Biochemist: The target is a bacterial pyrimidine/purine nucleoside phosphorylase: MEVSQFDNVSVVKKANLYFDGKCVSHTVLFPDGTRKTLGVIFPAALTFNTGAPEIMEINAGTCRVRLAGSEDWQTYGAGQQFSVPGNSSFDIEVQETLDYVCHFA

The starting nanobody, numbered sequentially, is: EVQLVESGGGVVQPGGSLRLSCAASGFTFRFLAMSWVRQAPGKGPEWVSRISHSGGYTYYADSVKGRFTISRDNSKNTLYLQMNSLRPEDTALYYCARWLSMGGPLESSSQGTLVTVSS

The predicted pose of the binder on its target:
Amino acid sequence: MEVSQFDNVSVVKKANLYFDGKCVSHTVLFPDGTRKTLGVIFPAALTFNTGAPEIMEINAGTCRVRLAGSEDWQTYGAGQQFSVPGNSSFDIEVQETLDYVCHFA
Amino acid sequence: EVQLVESGGGVVQPGGSLRLSCAASGFTFRFLAMSWVRQAPGKGPEWVSRISHSGGYTYYADSVKGRFTISRDNSKNTLYLQMNSLRPEDTALYYCARWLSMGGPLESSSQGTLVTVSS
């Protein structure tokens, strides 16, 4: 079964806005106390920090990502994901509007 | 313990320039993107500028684009904001912050540095 939705969750009504709206997300709260964000990144070159480790699951769009400590860019599209260590950062260049889920370790 | 200490604020006339500094300690500065945020009297915080961990990417709020330049020196754990062509609307407490993660804002613990633009 392909899961295209989260069930039995709470959604924080106030949107998270980043970079004057280049990135927008909503926080989703799970019964077990964990959280994720669901969001969209429009075509842009952006940079994000991590507190806890993160996994970025890509549902649609294309981007390239460079993790802090690396000079290498990796390309990601629908059905792929990338991991970012905690207390670190990544650069992301979005070529086609990115639709994502951010998971926190 | 994370510490961010801002300096370089002061009183200047419209059209003047200031350079702000933010000294960082207690975390691996070269791995994190950094931001400048300002808060004018009686208003909420306003994001001003961001710079990637390496300095390769910079981003500016529309209100300051072309006038402000963010930079960093990772060997000195220091973030900078060069402010040119200052306007009265730029009057605010300026502070540096570790940029927001995909999971929401990281809280700033700094005191900031006051910039007053007045004739």

Structural biologist: All structures and binding outcomes here come from computation, not measurement.

Biochemist: Round one makes F31L, L100E and M102I in the binder. F31 touches target A68, G69 and S89, L100 grazes target Y18 and N49, and M102 nestles among target F48, M56, F90 and Y100. True or false: these changes would favor binding.

Structural biologist: True, as predicted, so this becomes the parent for further changes. E100 gains a backbone hydrogen bond to target N49 as binder W99 loses one. L31 and I102 keep many of the old contacts. No single change can take the credit.

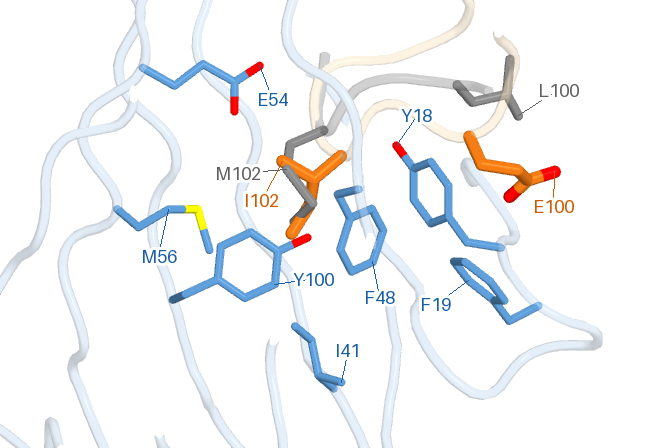
M102I and L100E near target Y18, F48 and M56, with old side chains gray, new ones orange and target residues blue. Here and below, any dashes link polar atoms that lie close in one sampled model; a bond that most other predictions lack is treated as absent in the text.

Biochemist: Round two tries S52G, R98E and I102L. S52 rests on target T47, R98 grazes target N49, and I102 occupies the target's F48 pocket. What are they likely to do to binding?

Structural biologist: Likely diminish it, so the parent stays. No reliable pose emerges, leaving no contacts to explain why.

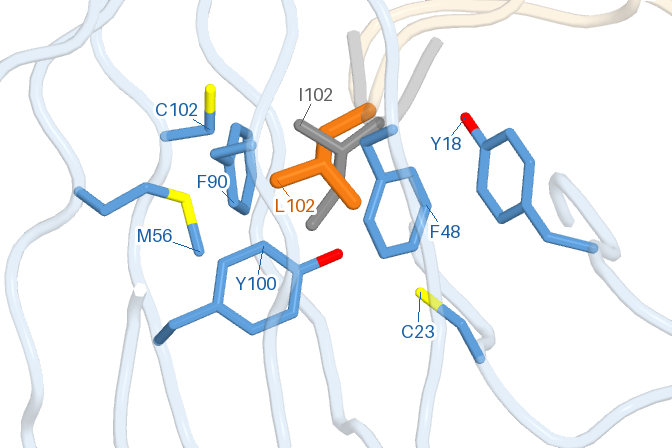
I102L near target Y18, F48 and M56.

Biochemist: Round three is S54D, where serine makes no lasting contact. True or false: it weakens binding.

Structural biologist: False, predicted binding strengthens, and D54 is kept. It forms a salt bridge with target R66, which probably outweighs repulsion from nearby target D91.

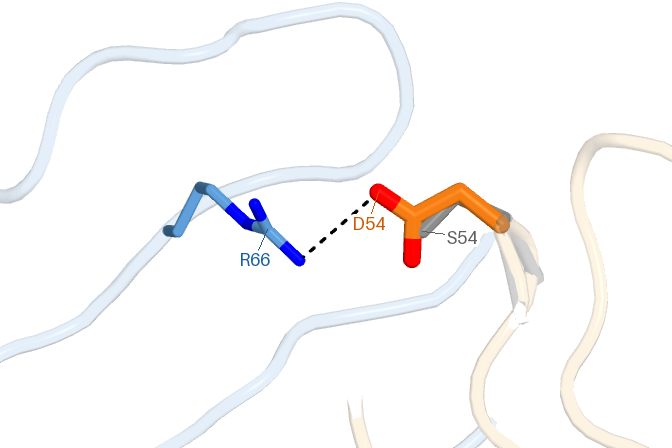
S54D beside target R66.

Biochemist: Round four combines L32Y, I102M and L106G. L32 touches target N49 and S88, I102 sits in the pocket, and L106 meets target N49. Positive, negative or null for affinity?

Structural biologist: Strongly negative, most likely. Y32 hydrogen-bonds to target N87, M102 moves its backbone bond from target Y18 to T37, and G106 loses contact. Added bulk at 32 or lost packing at 106 could be responsible.

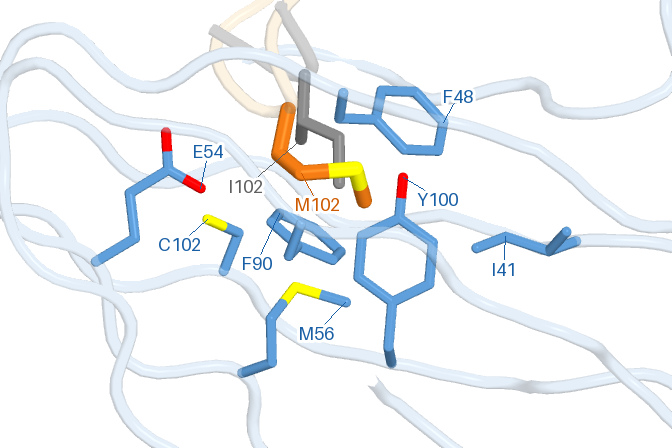
I102M among target F48, M56 and F90.

Biochemist: Round five brings L32Y, S101G and I102P. L32 and I102 sit as before, and S101 hydrogen-bonds to the backbone of target N49. What's the binding outcome?

Structural biologist: A large predicted reduction. Without a dependable pose, the cause is unclear.

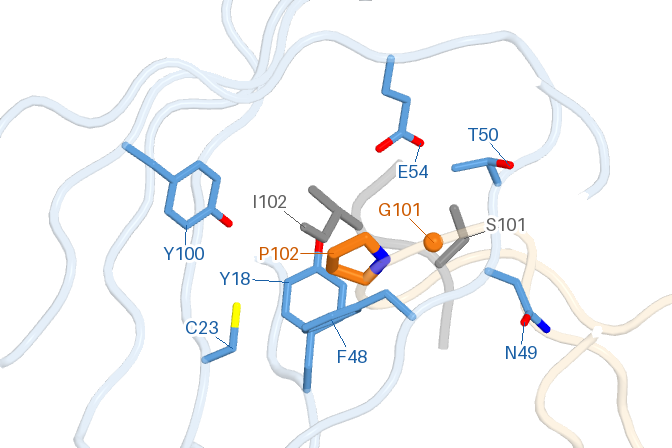
I102P and S101G, overlaid on the earlier design's pose, near target Y18, F48 and N49.

Biochemist: Round six uses just L32Y and I102P, at those same target N49 and pocket contacts. True or false: the pair would favor binding over the parent.

Structural biologist: False; it is expected to disfavor binding heavily. The pose is again uncertain, but the drop evidently doesn't require S101G.

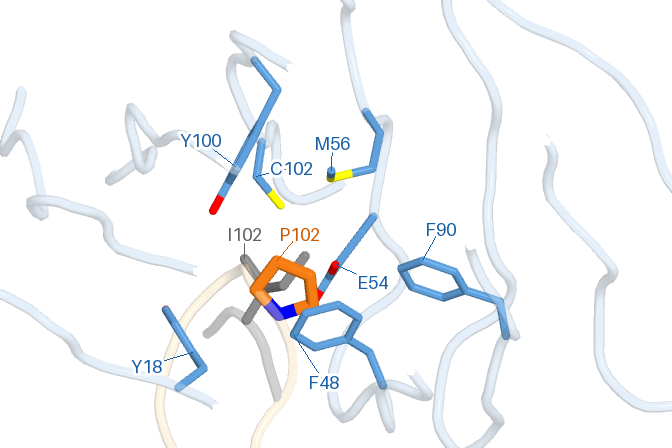
I102P near target Y18, F48 and M56.

Biochemist: Round seven is S52T, where serine lies against target T47. What's it likely to do?

Structural biologist: Likely diminish binding. T52 still touches target T47, but binder Y57 loses its contacts with target W73, D91 and E93. The extra methyl may nudge that tyrosine aside.

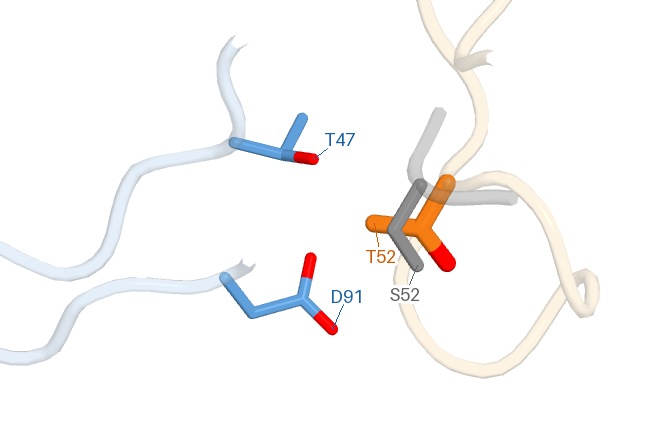
S52T beside target T47 and D91.

Biochemist: Round eight is R50M. The arginine lies against target F19 and T47, hydrogen-bonding to the latter's backbone. True or false: this makes a weaker binder.

Structural biologist: False, it is modelled as stronger and becomes the parent. M50 keeps both packing contacts without the hydrogen bond, while binder W99 and S101 gain backbone bonds to target N49 and Y18. An uncharged, greasy side chain plausibly suits the target's F19 ring better.

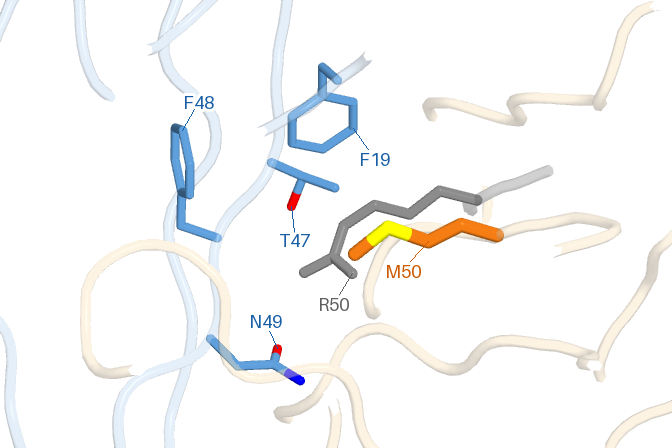
R50M against target F19 and T47.

Biochemist: Round nine, D54R, replaces the salt-bridge partner of target R66. How do you rate it for affinity?

Structural biologist: Very negative, most likely. R54 pairs with target E71 but puts positive charge beside target R66, apparently turning attraction into repulsion.

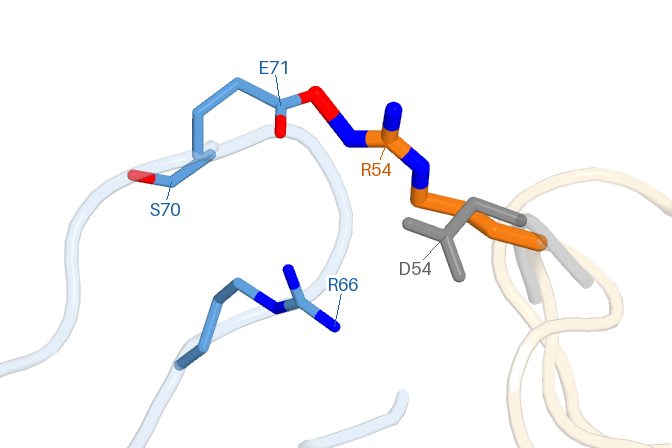
D54R near target R66 and E71.

Biochemist: Round ten repeats L32Y and I102P on the present parent, where L32 touches target N49 and N87, and I102 touches target F48, M56 and C102. What's the outcome?

Structural biologist: A large reduction in computed binding. Y32 hydrogen-bonds to target N87, and P102 stays in the pocket, but binder L31 leaves target A68. Tyrosine might disturb its own loop, though the contacts don't settle that.

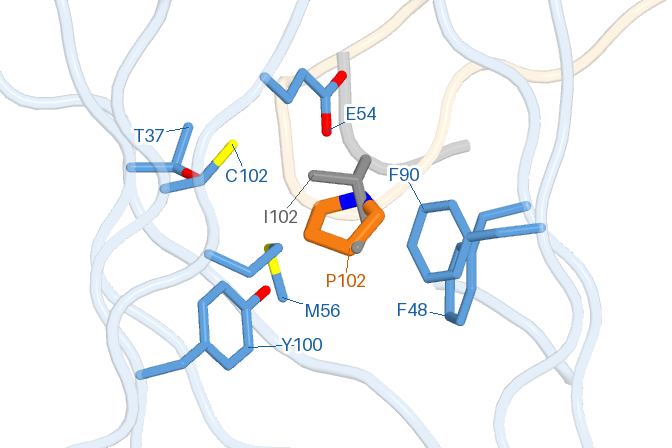
I102P among target T37, F48 and M56.

Biochemist: Round eleven pairs D54S with Y59L. D54 bridges to target R66, while Y59 touches target F19 and T47 and bonds to the target's A45 backbone. True or false: they would favor binding.

Structural biologist: False; the prediction is weaker binding. The salt bridge disappears, and L59 touches target F19 and L46 without that hydrogen bond. Either loss could matter.

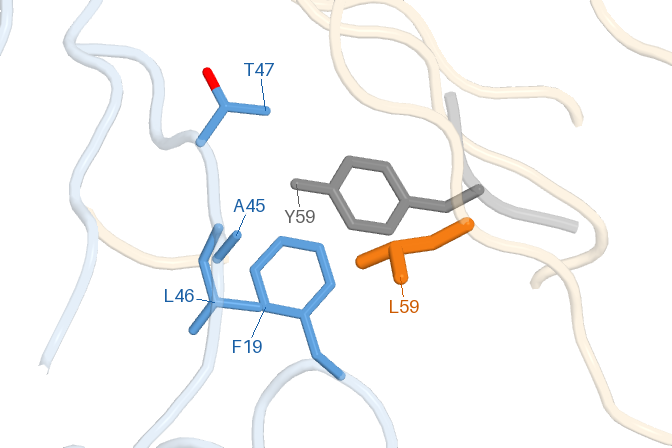
Y59L near target F19, A45 and L46.

Biochemist: Round twelve makes L31F, M50V and W99K. L31 touches target A68, M50 touches target F19 and T47, and W99 also leans on target F19. What's the likely effect?

Structural biologist: Likely diminished binding. F31 loses target A68, V50 loses target T47, and K99 loses target F19. Thinner packing overall may explain it.

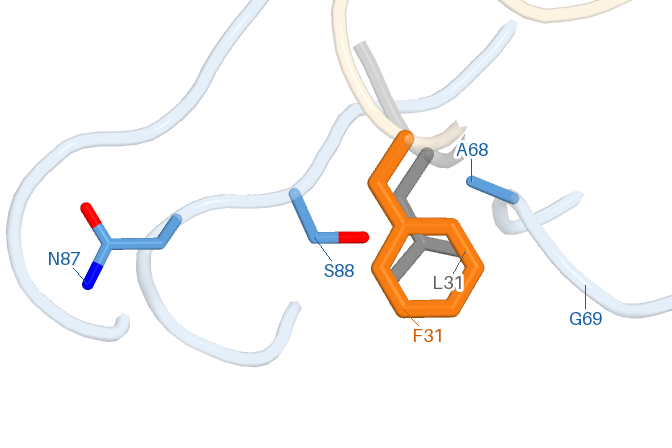
L31F near target A68 and G69.

Biochemist: Round thirteen, L32S, shrinks the residue against target N49 and N87. True or false: binding weakens.

Structural biologist: False; predicted binding barely shifts, and the parent stays. S32 only brushes target N49 and S89, while contacts appear elsewhere. Leucine's packing seems dispensable.

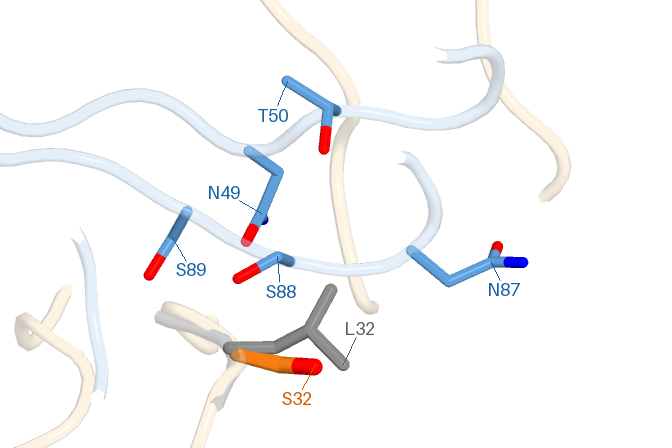
L32S near target N49, N87 and S89.

Biochemist: Round fourteen is I102P alone. Isoleucine sits in the pocket, with a backbone bond to target Y18. Positive, negative or null?

Structural biologist: Null, most likely, so it isn't kept. P102 merely skims target Y18, suggesting that filling the pocket is optional. Round ten differs only by L32Y, which implicates the tyrosine in that drop, at least alongside proline.

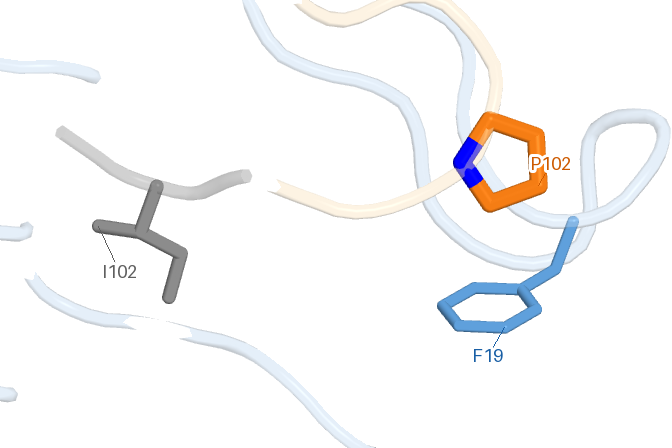
I102P near target F19, with the old binder overlaid on the new pose.

Biochemist: Round fifteen combines D54Q and G103W. D54 pairs with target R66, and G103 makes a backbone bond to target R35. What's the binding outcome?

Structural biologist: A large modelled reduction. Q54 loses the salt bridge, W103 only grazes target L17, and binder I102 loses target Y18, F48 and M56. Lost charge and a loop displaced by tryptophan could both contribute.

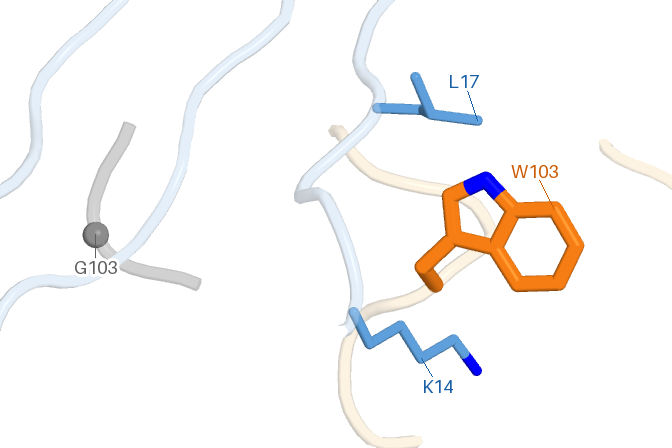
G103W near target K14 and L17, with the old binder overlaid on the new pose.

Biochemist: Round sixteen tries R98Y and I102M. R98 hardly reaches target N49, and I102 holds its pocket contacts. True or false: they would favor binding.

Structural biologist: True, by prediction, and both carry forward. Y98 still only brushes target N49, and M102 keeps just target F48. Binder Y57 and E100 gain packing on target E93 and G51, so the benefit may be indirect.

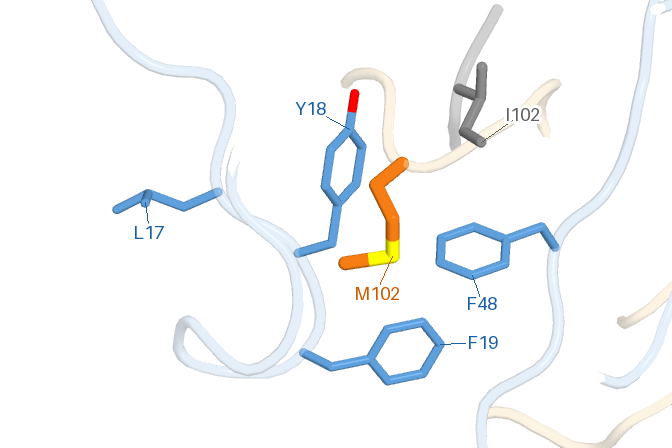
I102M near target Y18 and F48, with the old binder overlaid on the new pose.

Biochemist: Round seventeen makes Y57H and Y59D. Y57 touches target A45, W73, D91 and E93, while Y59 spans target F19, A45 and T47. What are they likely to do?

Structural biologist: Likely diminish binding sharply. H57 retains only target A45, and D59 trades its contacts for a salt bridge with target K22. That probably cannot replace the packing and hydrogen bonds of both tyrosines.

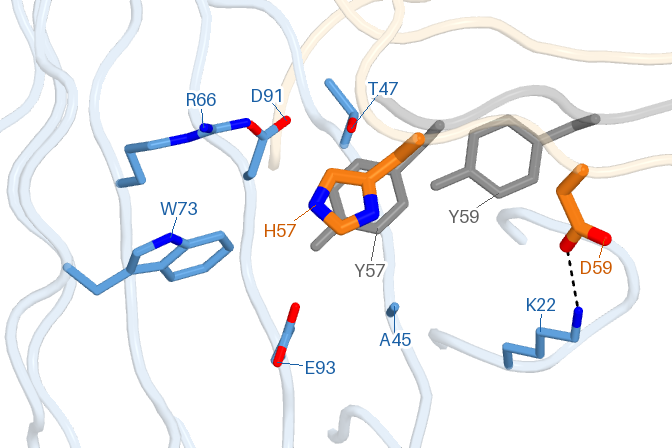
Y57H and Y59D near target K22, A45, W73 and E93.

Biochemist: Which design comes out best?

Structural biologist: The one from round sixteen, predicted to bind far better than the start. It carries F31L, R50M, S54D, R98Y and L100E, with methionine back at 102: EVQLVESGGGVVQPGGSLRLSCAASGFTFRLLAMSWVRQAPGKGPEWVSMISHDGGYTYYADSVKGRFTISRDNSKNTLYLQMNSLRPEDTALYYCAYWESMGGPLESSSQGTLVTVSS

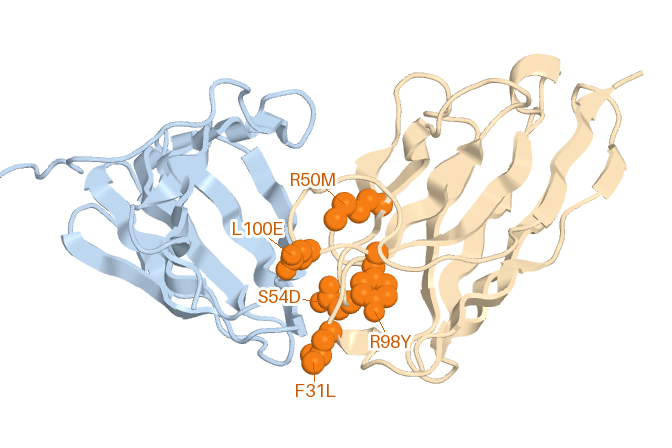
The final complex, with the target pale blue, the binder pale orange and side chains that differ from the start as orange spheres.

Biochemist: So what does this target want from a binder?

Structural biologist: The predictions favor aspartate at 54 facing target R66, methionine at 50 on target F19, and a small serine at 52 beside target T47, each supported by a single change. Combined changes suggest keeping tyrosines at 57 and 59 to pack and hydrogen-bond along the target's strands. The binder's backbone also carries the interface, with position 31 bonding to target S89, and 33, 99 and 101 to target N49.

Position 102 appears tolerant. The predictions argue against positive charge at 54, tyrosine at 32 and, less certainly, a bulky residue at 103.